Q: What chemical problem does this site pose? The target is the C-terminal domain of the translation elongation factor EF-Tu/EF1A from Hymenobacter, and the binder is an antibody Fv.
Target sequence: MKNSETKRLELDFTCSLPEVRLRPGLRTSVWAEDAPEYCTPCEFQQVAGSSAPVRVKVVVLDPDDRITERYVHATFYFGHPGRIVGYGQLVALVGEED
Starting heavy and light chains: VH: QVQLQESGPGLVKPSETLSLTCTVSGGSITSSRYFWGWIRQPPGKGLEWIGSIYYKGFTLYNPSLKSRVTISVDTSKNQFSLKMNSMTAADTAVYYCARLVMLERTTKSAGVDFYLDYWGQGTLVTVSS VL: QSALTQPPSVSGAPGQRVAISCTGSSANIGGGYVVHWYQQLPRTAPKLLIYGNDERPSGVPDRFSGSQSGTSASLVITGLQPEDEADYFCQSMDFSLFAVVFGTGTKVTVL

Structure prediction before any mutation:
């Protein structure tokens, strides 16, 4: 089984900061609600829709394979703990191309 | 023990593209948790981070430079590279490559953080006609 | 790009104490990002001096110490030595830029 150190997450996302322009190429940090100590870099790749929740695809650096299928439906936070950019529920892990 | 060495031209004409390569020895570029970055320092001035790359291709760029910068990695040669197009006199600087250590959230840091633990010797790049 | 603000220079006699401030904003130090410090001896590359606000890498003397409070950080050198004459830079992450940002630099002069 190929260990992917990058994961592609599909989420239903709500932006919490009105000054943040949600668009492809937006870079920030992400963590699962139950594991805030494992904060990691991410980049928004696709943003579909205009009203919350917005369907997004996000590439996440996950070198320890901490984000698994068990997190489907879990809440993820984006930004950093003092300045939350937004949050979303994981819809699916999208397969990474070889 | 890890060593980084910049290589490339010391002189670039205005509007041309700078191309630099950093060779990593004494350690592998494919280590997880490291980013590999470029920093510049105009003569007599401060340090400016240009961008960094994870060996699998995930890049981070200084937003002010992103439009003209490309950072790439060649894992087979244990090297990473910088291309910066549309060079001007303001881009004259010493260019350093460096290893960035990614700190995950800790008791002291609320978010993703980086520090630069190994630096190359630097190479002066002069932009002149 | 906005840098972290440092005094341009500080000075002290051998054996004295000097402190270098590093002032950021709520987007970086004030947002909970830690501060790292680099020493740049004349005509050399920067070298990591302090990371994670107050951690010393192996080989850095304990006369160097760091701290952080609010939107600011401080590097303190006690027992100042002639070889400490160098430029010192602070560095943090900035979440609004999602970028590594450096301080403006401080020249330490040993009198």
């Amino acid at each position: 089984m190929k260990n992917s150190e990058t994961k592609r997450l599909e989420l239903d996302f709500t932006c919490s900061l009105p000054e943040v322009r949600l668009r492809p190429g937006l870079r920030t940090s992400v963590w699962a609600e139950d594991a805030p100590e494992y904060c990691t870099p991410c980049e928004f790749q696709q943003v579909a829709g205009s009203s919350a929740p917005v369907r997004v695809k996000v590439v996440v650096l996950d070198p320890d394979d901490r984000i698994t299928e068990r997190y489907v439906h879990a809440t993820f936070y984006f930004g950093h703990p003092g300045r939350i950019v937004g949050y979303g529920q994981l819809v699916a892990l999208v397969g990474e191309e070889d | 023990q890890v060593q980084l060495q910049e290589s490339g031209p010391g002189l670039v004409k205005p509007s041309e593209t700078l191309s630099l390569t950093c060779t990593v020895s004494g350690g592998s570029i494919t280590s997880s948790r490291y980013f590999w970055g470029w920093i510049r320092q105009p003569p007599g001035k401060g340090l400016e981070w240009i961008g960094s790359i994870y060996y699998k291709g995930f890049t981070l760029y200084n937003p002010s430079l992103k439009s003209r910068v490309t950072i790439s990695v060649d894992t087979s040669k244990n090297q990473f590279s910088l291309k910066m197009n549309s060079m001007t006199a303001a881009d004259t600087a010493v260019y350093y490559c460096a290893r960035l250590v990614m700190l995950e959230r800790t008791t002291k840091s609320a978010g993703v953080d980086f520090y630069l633990d190994y630096w190359g010797q630097g190479t002066l790049v002069t932009v002149s006609s | 790009q906005s840098a972290l603000t440092q005094p341009p220079s500080v000075s002290g006699a051998p054996g004295q104490r000097v402190a270098i401030s590093c002032t950021g904003s709520s987007a970086n130090i004030g947002g909970g990002y830690v501060v790292h410090w680099y020493q740049q001896l004349p005509r050399t590359a920067p070298k990591l001096l302090i990371y994670g606000n107050d951690e010393r890498p192996s080989g850095v003397p304990d006369r160097f110490s760091g701290s952080q409070s609010g939107t600011s950080a401080s590097l303190v050198i006690t027992g100042l030595q002639p070889e400490d004459e160098a430029d010192y830079f602070c560095q943090s992450m900035d979440f609004s830029l999602f970028a590594v940002v450096f301080g403006t630099g401080t020249k330490v002069t040993v009198l």

A: The site mixes surfaces that want different partners. Pro36, Cys39, Pro41 and Leu61 offer greasy patches, while Glu5, Arg27 and Asp64 put charges close by. A binder must bury the first without mismatching the second. The starting heavy chain lays Phe35, Tyr54, Phe58 and Met102 over the greasy part, and light-chain Phe98 covers Arg27, Thr28 and Pro41. Numbering runs straight along each chain. Everything here is computed, not measured: a structure prediction model supplies the poses, and its view of each variant's interface supplies the binding changes.

Q: Take heavy-chain R33K + Y55I + R105G. Arg33 has no steady contact, Tyr55 hydrogen-bonds to and packs against the target's Glu5, and Arg105 lies on Pro36 and Pro81. What happens?

A: This candidate underperforms the starting design in silico, so the start remains the current lead. Ile55 only grazes Glu5, Gly105 only grazes Glu37 and Tyr38, and Lys33 still touches nothing steadily. A likely factor is that isoleucine cannot hydrogen-bond to the acid, though the three edits aren't separated.

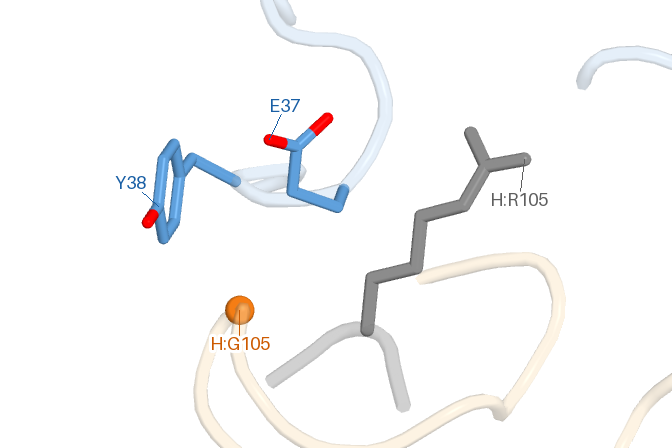
Heavy-chain R105G beside the target's Glu37 and Tyr38, the old binder laid onto the new pose, with the old side chain gray, the new one orange and target residues blue. These views use one predicted model apiece and draw its polar contacts as dashes; some don't hold up in repeat predictions, and the text doesn't count them.

Q: Next is heavy-chain Y54F + light-chain G31A + F98I. Tyr54 hydrogen-bonds to Glu5 and packs on it and Leu61, Gly31 makes a backbone hydrogen bond to His80, and Phe98 covers Arg27, Thr28 and Pro41.

A: Predicted binding is reduced, and the current lead stands. The model gives no pose firm enough to read new contacts from. Phenylalanine lacks tyrosine's hydroxyl and isoleucine lacks an aromatic ring, so either loss might matter, but this candidate can't say which.

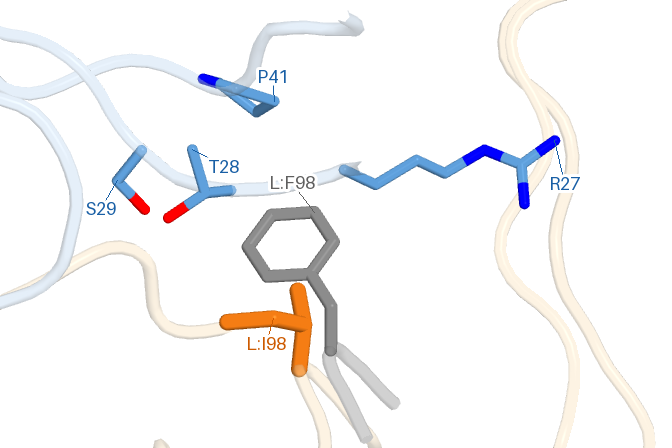
Light-chain F98I near the target's Arg27, Thr28, Ser29 and Pro41.

Q: What about heavy-chain Y55R + T59Q? Tyr55 still bonds to and packs on Glu5, and Thr59 makes a backbone hydrogen bond to the target's Arg27.

A: It is expected to be a stronger binder and becomes the current lead. Arg55 forms a salt bridge with Glu5, while Gln59 keeps the same backbone bond. Opposite charges pairing at position 55 is the likelier source of the gain, although the edits arrive together.

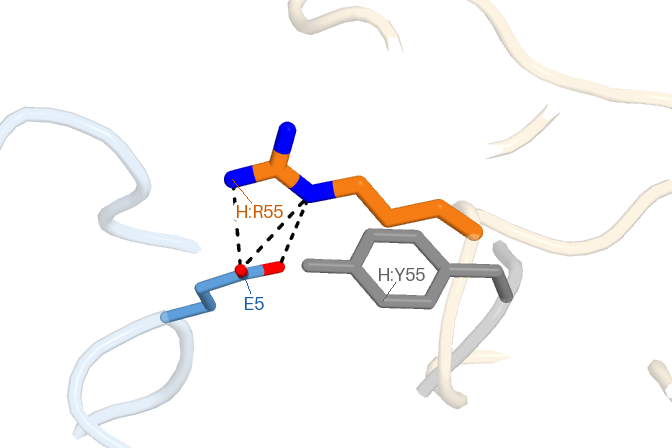
Heavy-chain Y55R facing the target's Glu5.

Q: And heavy-chain F35L alone, where Phe35 packs on the target's Leu61?

A: The edit is predicted to diminish binding, so it is dropped. Leu35 makes no steady contact, and neighboring Arg33 loses its salt bridge with Asp64. The smaller, non-aromatic side chain probably fills this spot less well.

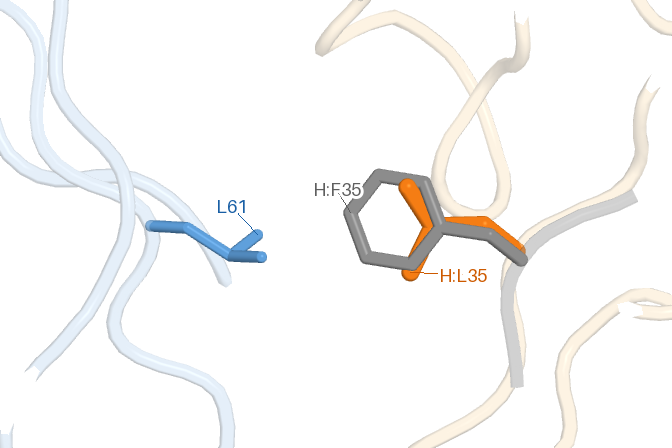
Heavy-chain F35L near the target's Leu61.

Q: Now heavy-chain E104Q. Glu104 sits close to Asp64, a like charge, but also forms a salt bridge with the target's Arg66.

A: This candidate outperforms the current lead in silico and replaces it. The Gln104 side chain hydrogen-bonds to the backbone of Cys39, and heavy-chain Arg33 no longer sits near the like-charged Arg66. Removing a negative charge beside Asp64 seems to outweigh the lost salt bridge.

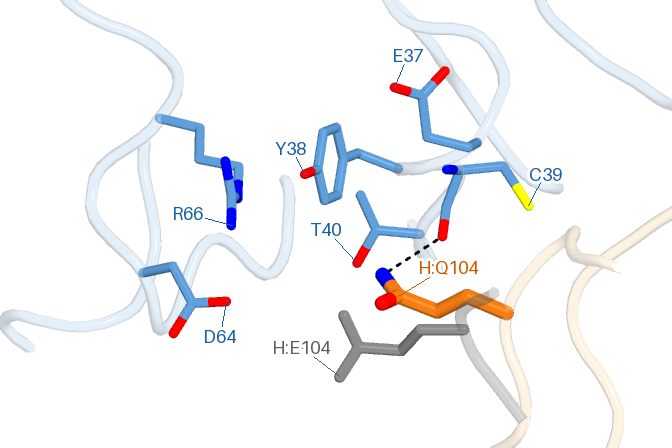
Heavy-chain E104Q among the target's Glu37, Tyr38, Cys39, Thr40, Asp64 and Arg66.

Q: Consider heavy-chain M102F + G111L. Met102 packs on Pro41 and Leu61; Gly111 just grazes Cys39.

A: Predicted binding is improved, and both edits are carried forward. Phe102 packs on Thr40 and Pro41, and Leu111 lightly touches Cys39, His80 and Pro81. Nearby, Ser32 gains a hydrogen bond to Glu5 and Ala110 settles on Trp31 and Pro36, while Arg105 gives up its contacts with those two. Added nonpolar surface suits this greasy patch, but the pair can't be split.

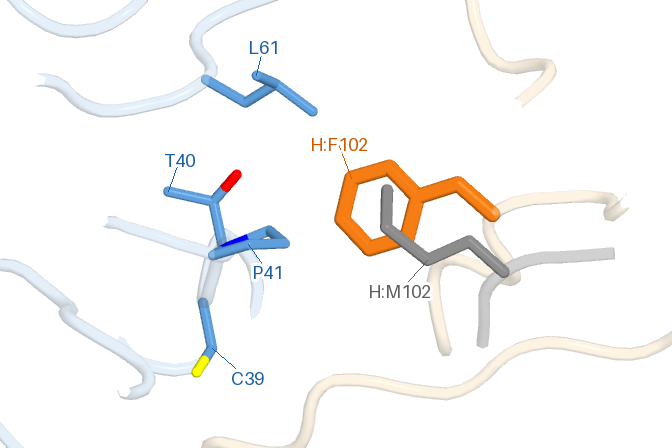
Heavy-chain M102F by the target's Cys39, Thr40, Pro41 and Leu61.

Q: Then heavy-chain Q59T + A110P + D113N. Gln59 has its backbone bond to Arg27, Ala110 packs on Trp31, Pro36, Cys39 and Pro81, and Asp113 has no steady contact.

A: The trio is predicted to boost binding and becomes the current lead. Thr59 keeps the backbone bond and adds another hydrogen bond to Arg27. Pro110 rests on the same four residues as alanine did, and Asn113 still touches nothing steadily. The extra bond may help, but no single edit can be credited.

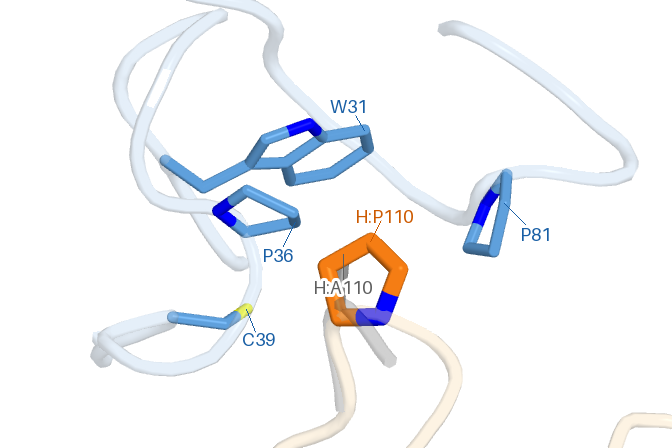
Heavy-chain A110P against the target's Trp31, Pro36, Cys39 and Pro81.

Q: Try heavy-chain P110A + light-chain G31E + F98I. Pro110 covers those four residues, Gly31 holds its backbone bond to His80, and Phe98 packs on Arg27, Thr28, Ser29 and Pro41.

A: It is expected to be a far weaker binder, and the current lead stays. Ala110 keeps all four contacts. Glu31 packs on His80 and its side chain bonds to the backbone of Gly82, but Ile98 retains only Pro41. Tyr54 also loses its bond to Glu5. The shrunken contact at light-chain 98 is a plausible cause, not an isolated one.

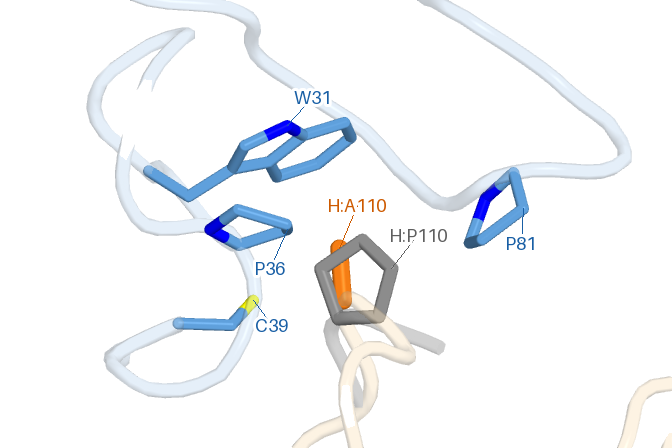
Heavy-chain P110A against the target's Trp31, Pro36, Cys39 and Pro81.

Q: Heavy-chain F102Y adds just a hydroxyl to a ring packed on Thr40 and Pro41. How does it fare?

A: It underperforms in silico by a wide margin and is not kept. Tyr102 still packs on both residues and even gains hydrogen bonds to Thr40 and to the backbone of Cys39. Leu60 loses its packing on Arg27, but that hardly accounts for so large a drop; the contacts don't explain this one.

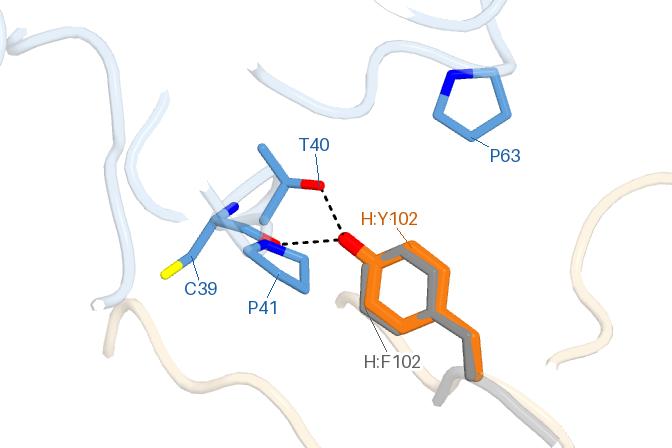
Heavy-chain F102Y near the target's Cys39, Thr40, Pro41 and Pro63.

Q: What of heavy-chain Y54R + T59S + P110R? Tyr54 bonds to Glu5 and packs on Leu61, Thr59 makes two kinds of hydrogen bond to Arg27, and Pro110 packs on Trp31, Pro36, Cys39 and Pro81.

A: Predicted binding is greatly reduced, leaving the current lead in place. No reliable pose emerges, so the new contacts are unknown. Putting a large charged side chain where Pro110 meets a mostly nonpolar surface is a likely problem, but the other edits may contribute.

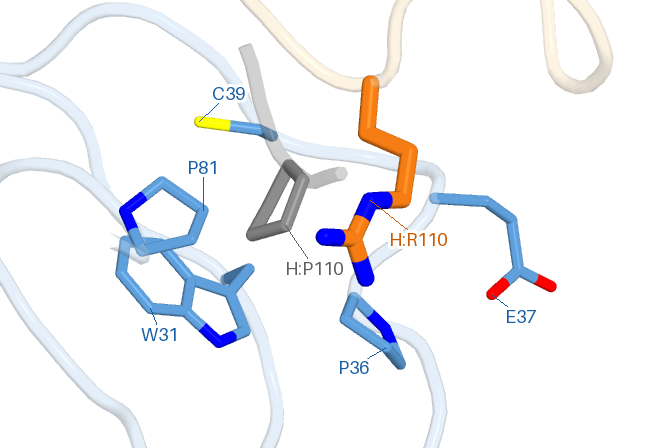
Heavy-chain P110R near the target's Trp31, Pro36, Glu37, Cys39 and Pro81.

Q: And heavy-chain P110I + light-chain F98L, starting from the same Pro110 contacts and from Phe98 on Arg27, Thr28, Ser29 and Pro41?

A: The pair is predicted to diminish binding severely and is discarded. Ile110 leaves all four partners and packs on Glu37 instead. Leu98 keeps everything but Ser29. Gln104 loses its bonds to the backbone of Tyr38 and Cys39. The disturbance around position 110 looks the more damaging, though that remains an inference.

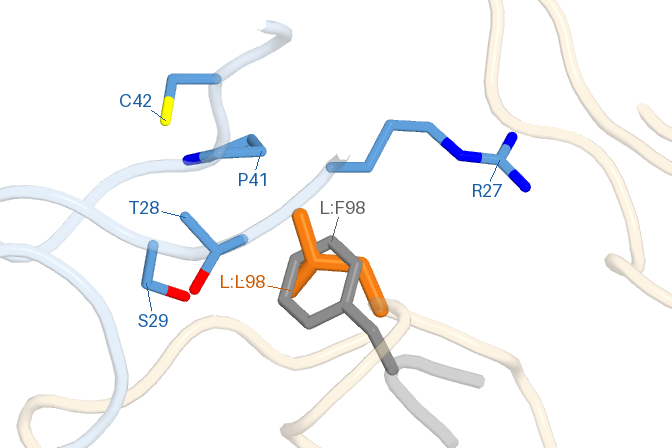
Light-chain F98L near the target's Arg27, Thr28, Ser29, Pro41 and Cys42.

Q: Light-chain F98D puts an acid beside Arg27, in place of the ring that packs on Arg27, Thr28, Ser29 and Pro41. Does the charge help?

A: This candidate is expected to be a much weaker binder, so Phe98 stays in the current lead. Asp98 merely brushes Arg27, and heavy-chain Ser32 loses its bond to Glu5. A small acid apparently can't replace the broad packing of an aromatic ring, even with an arginine nearby.

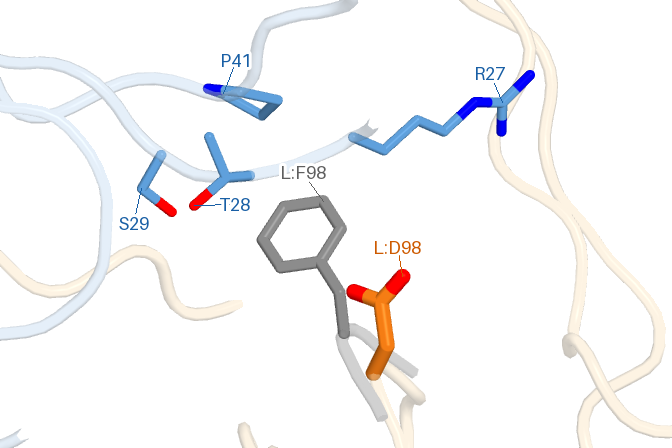
Light-chain F98D near the target's Arg27, Thr28, Ser29 and Pro41.

Q: Next, heavy-chain T59S + Y61L + L111V. Thr59 bonds to Arg27 in two ways, Tyr61 grazes Arg27, and Leu111 lightly touches Cys39, His80 and Pro81.

A: In silico it underperforms the current lead, which is retained. Ser59 keeps only the backbone bond, Leu61 has no steady contact, and Val111 no longer reaches Pro81. Ser32's bond to Glu5 and Leu60's packing on Arg27 go too. Several small losses may add up, with none singled out.

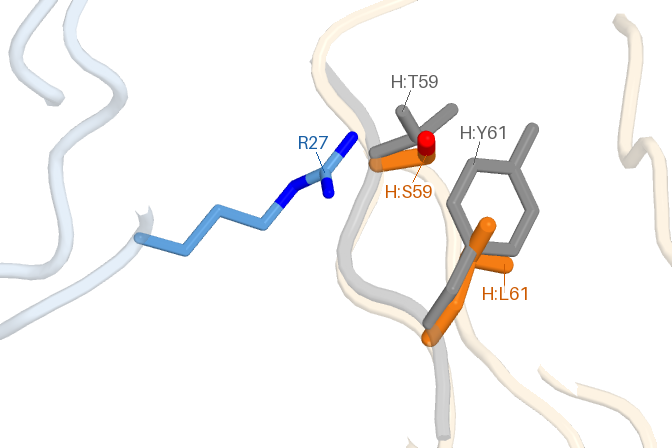
Heavy-chain T59S and Y61L near the target's Arg27.

Q: Heavy-chain F114N changes a residue that only grazes Pro41. Does it matter?

A: Yes: predicted binding is sharply reduced, and the edit is rejected. The model has no dependable pose for it. So light a contact can't explain the size of the drop; perhaps the nonpolar ring matters to the binder's own loop.

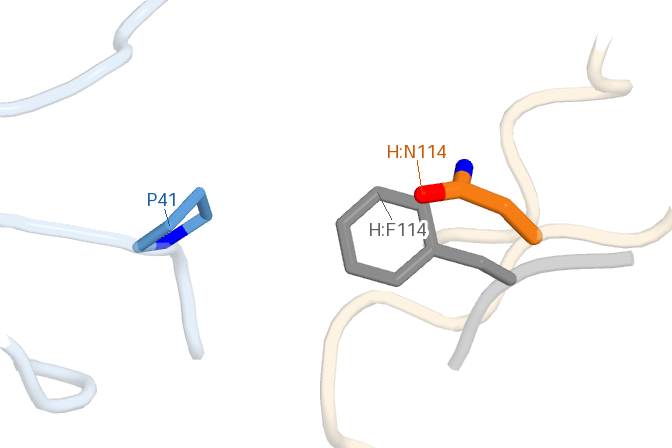
Heavy-chain F114N near the target's Pro41.

Q: How about heavy-chain R33K + F58W + T59E? Arg33 packs on Pro63 and forms a salt bridge with Asp64, Phe58 packs on Pro41, Cys42, Val59 and Leu61, and Thr59 has its two kinds of bond to Arg27.

A: It is predicted to be a far weaker binder, and the current lead holds. Trp58 actually touches more, adding Thr6 and Val60. But Lys33 has no steady contact, Glu59 keeps only the backbone bond, and Ser32 and Tyr54 both lose their bonds to Glu5. Those lost polar contacts probably outweigh the wider packing.

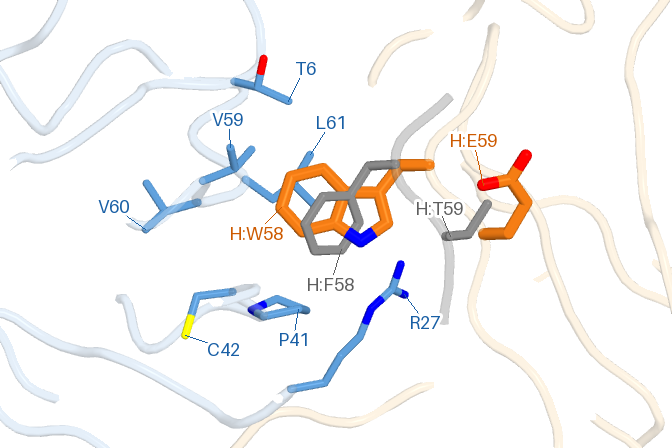
Heavy-chain F58W and T59E near the target's Thr6, Arg27, Pro41, Cys42, Val59, Val60 and Leu61.

Q: And heavy-chain Y54W + F58G, with Tyr54 bonded to Glu5 and packed on Leu61, and Phe58 on Pro41, Cys42, Val59 and Leu61?

A: Predicted binding falls steeply, so neither edit is kept. Trp54 spreads over Thr6, Cys42, Glu43, Val59, Val60 and Leu61 but loses the bond to Glu5. Gly58 offers only a backbone bond to Arg27, and Arg33 loses its salt bridge with Asp64. One large ring seems unable to do the work of two aromatic residues.

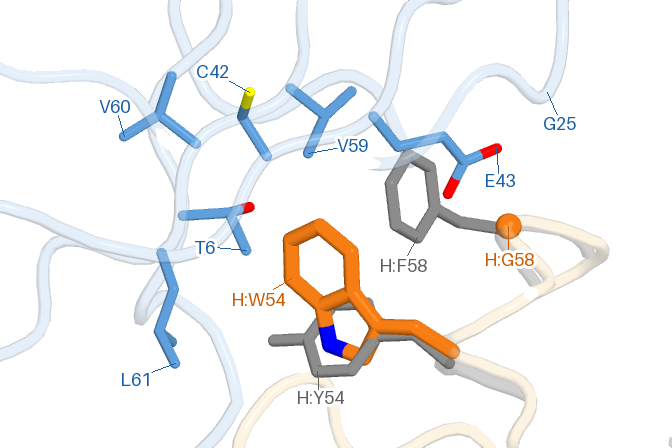
Heavy-chain Y54W and F58G near the target's Thr6, Gly25, Cys42, Glu43, Val59, Val60 and Leu61, the old binder laid onto the new pose.

Q: Which design comes out best overall?

A: The one carrying heavy-chain Y55R + M102F + E104Q + A110P + G111L + D113N, with Thr59 back as it began and the light chain unchanged. It is predicted to bind far better than the start.
Best design, heavy and light chains: VH: QVQLQESGPGLVKPSETLSLTCTVSGGSITSSRYFWGWIRQPPGKGLEWIGSIYRKGFTLYNPSLKSRVTISVDTSKNQFSLKMNSMTAADTAVYYCARLVFLQRTTKSPLVNFYLDYWGQGTLVTVSS VL: QSALTQPPSVSGAPGQRVAISCTGSSANIGGGYVVHWYQQLPRTAPKLLIYGNDERPSGVPDRFSGSQSGTSASLVITGLQPEDEADYFCQSMDFSLFAVVFGTGTKVTVL

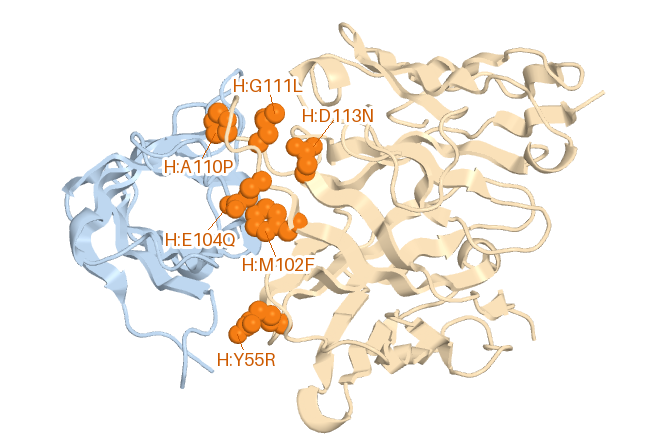
The whole complex, target pale blue and binder pale orange, with the side chains that differ from the start as orange spheres.

Q: So what does this target want from a binder?

A: The predictions favor aromatic packing joined to well-matched charges. Light-chain 98 wants phenylalanine: aspartate fails alone, and isoleucine and leucine fail in combinations. Heavy-chain 35 and 114 also favor phenylalanine in single edits. At 102, phenylalanine arrives with a gain, and tyrosine alone loses heavily. Phe58 and Tyr54 look worth keeping, though their replacements were only tried alongside other edits.

For charge, arginine at heavy-chain 55 suits Glu5, and arginine at 33 suits Asp64, both with that same doubt. The evidence at 104 is cleaner: neutral glutamine beats glutamate near Asp64. Thr59 can bond to Arg27, but its own value is unsettled. Position 110 favors a compact, nonpolar residue such as proline; arginine and isoleucine appear only in losing combinations.

What to avoid is trading aromatic rings for small or charged side chains, placing an acid near Asp64, and assuming that more contacts mean better binding.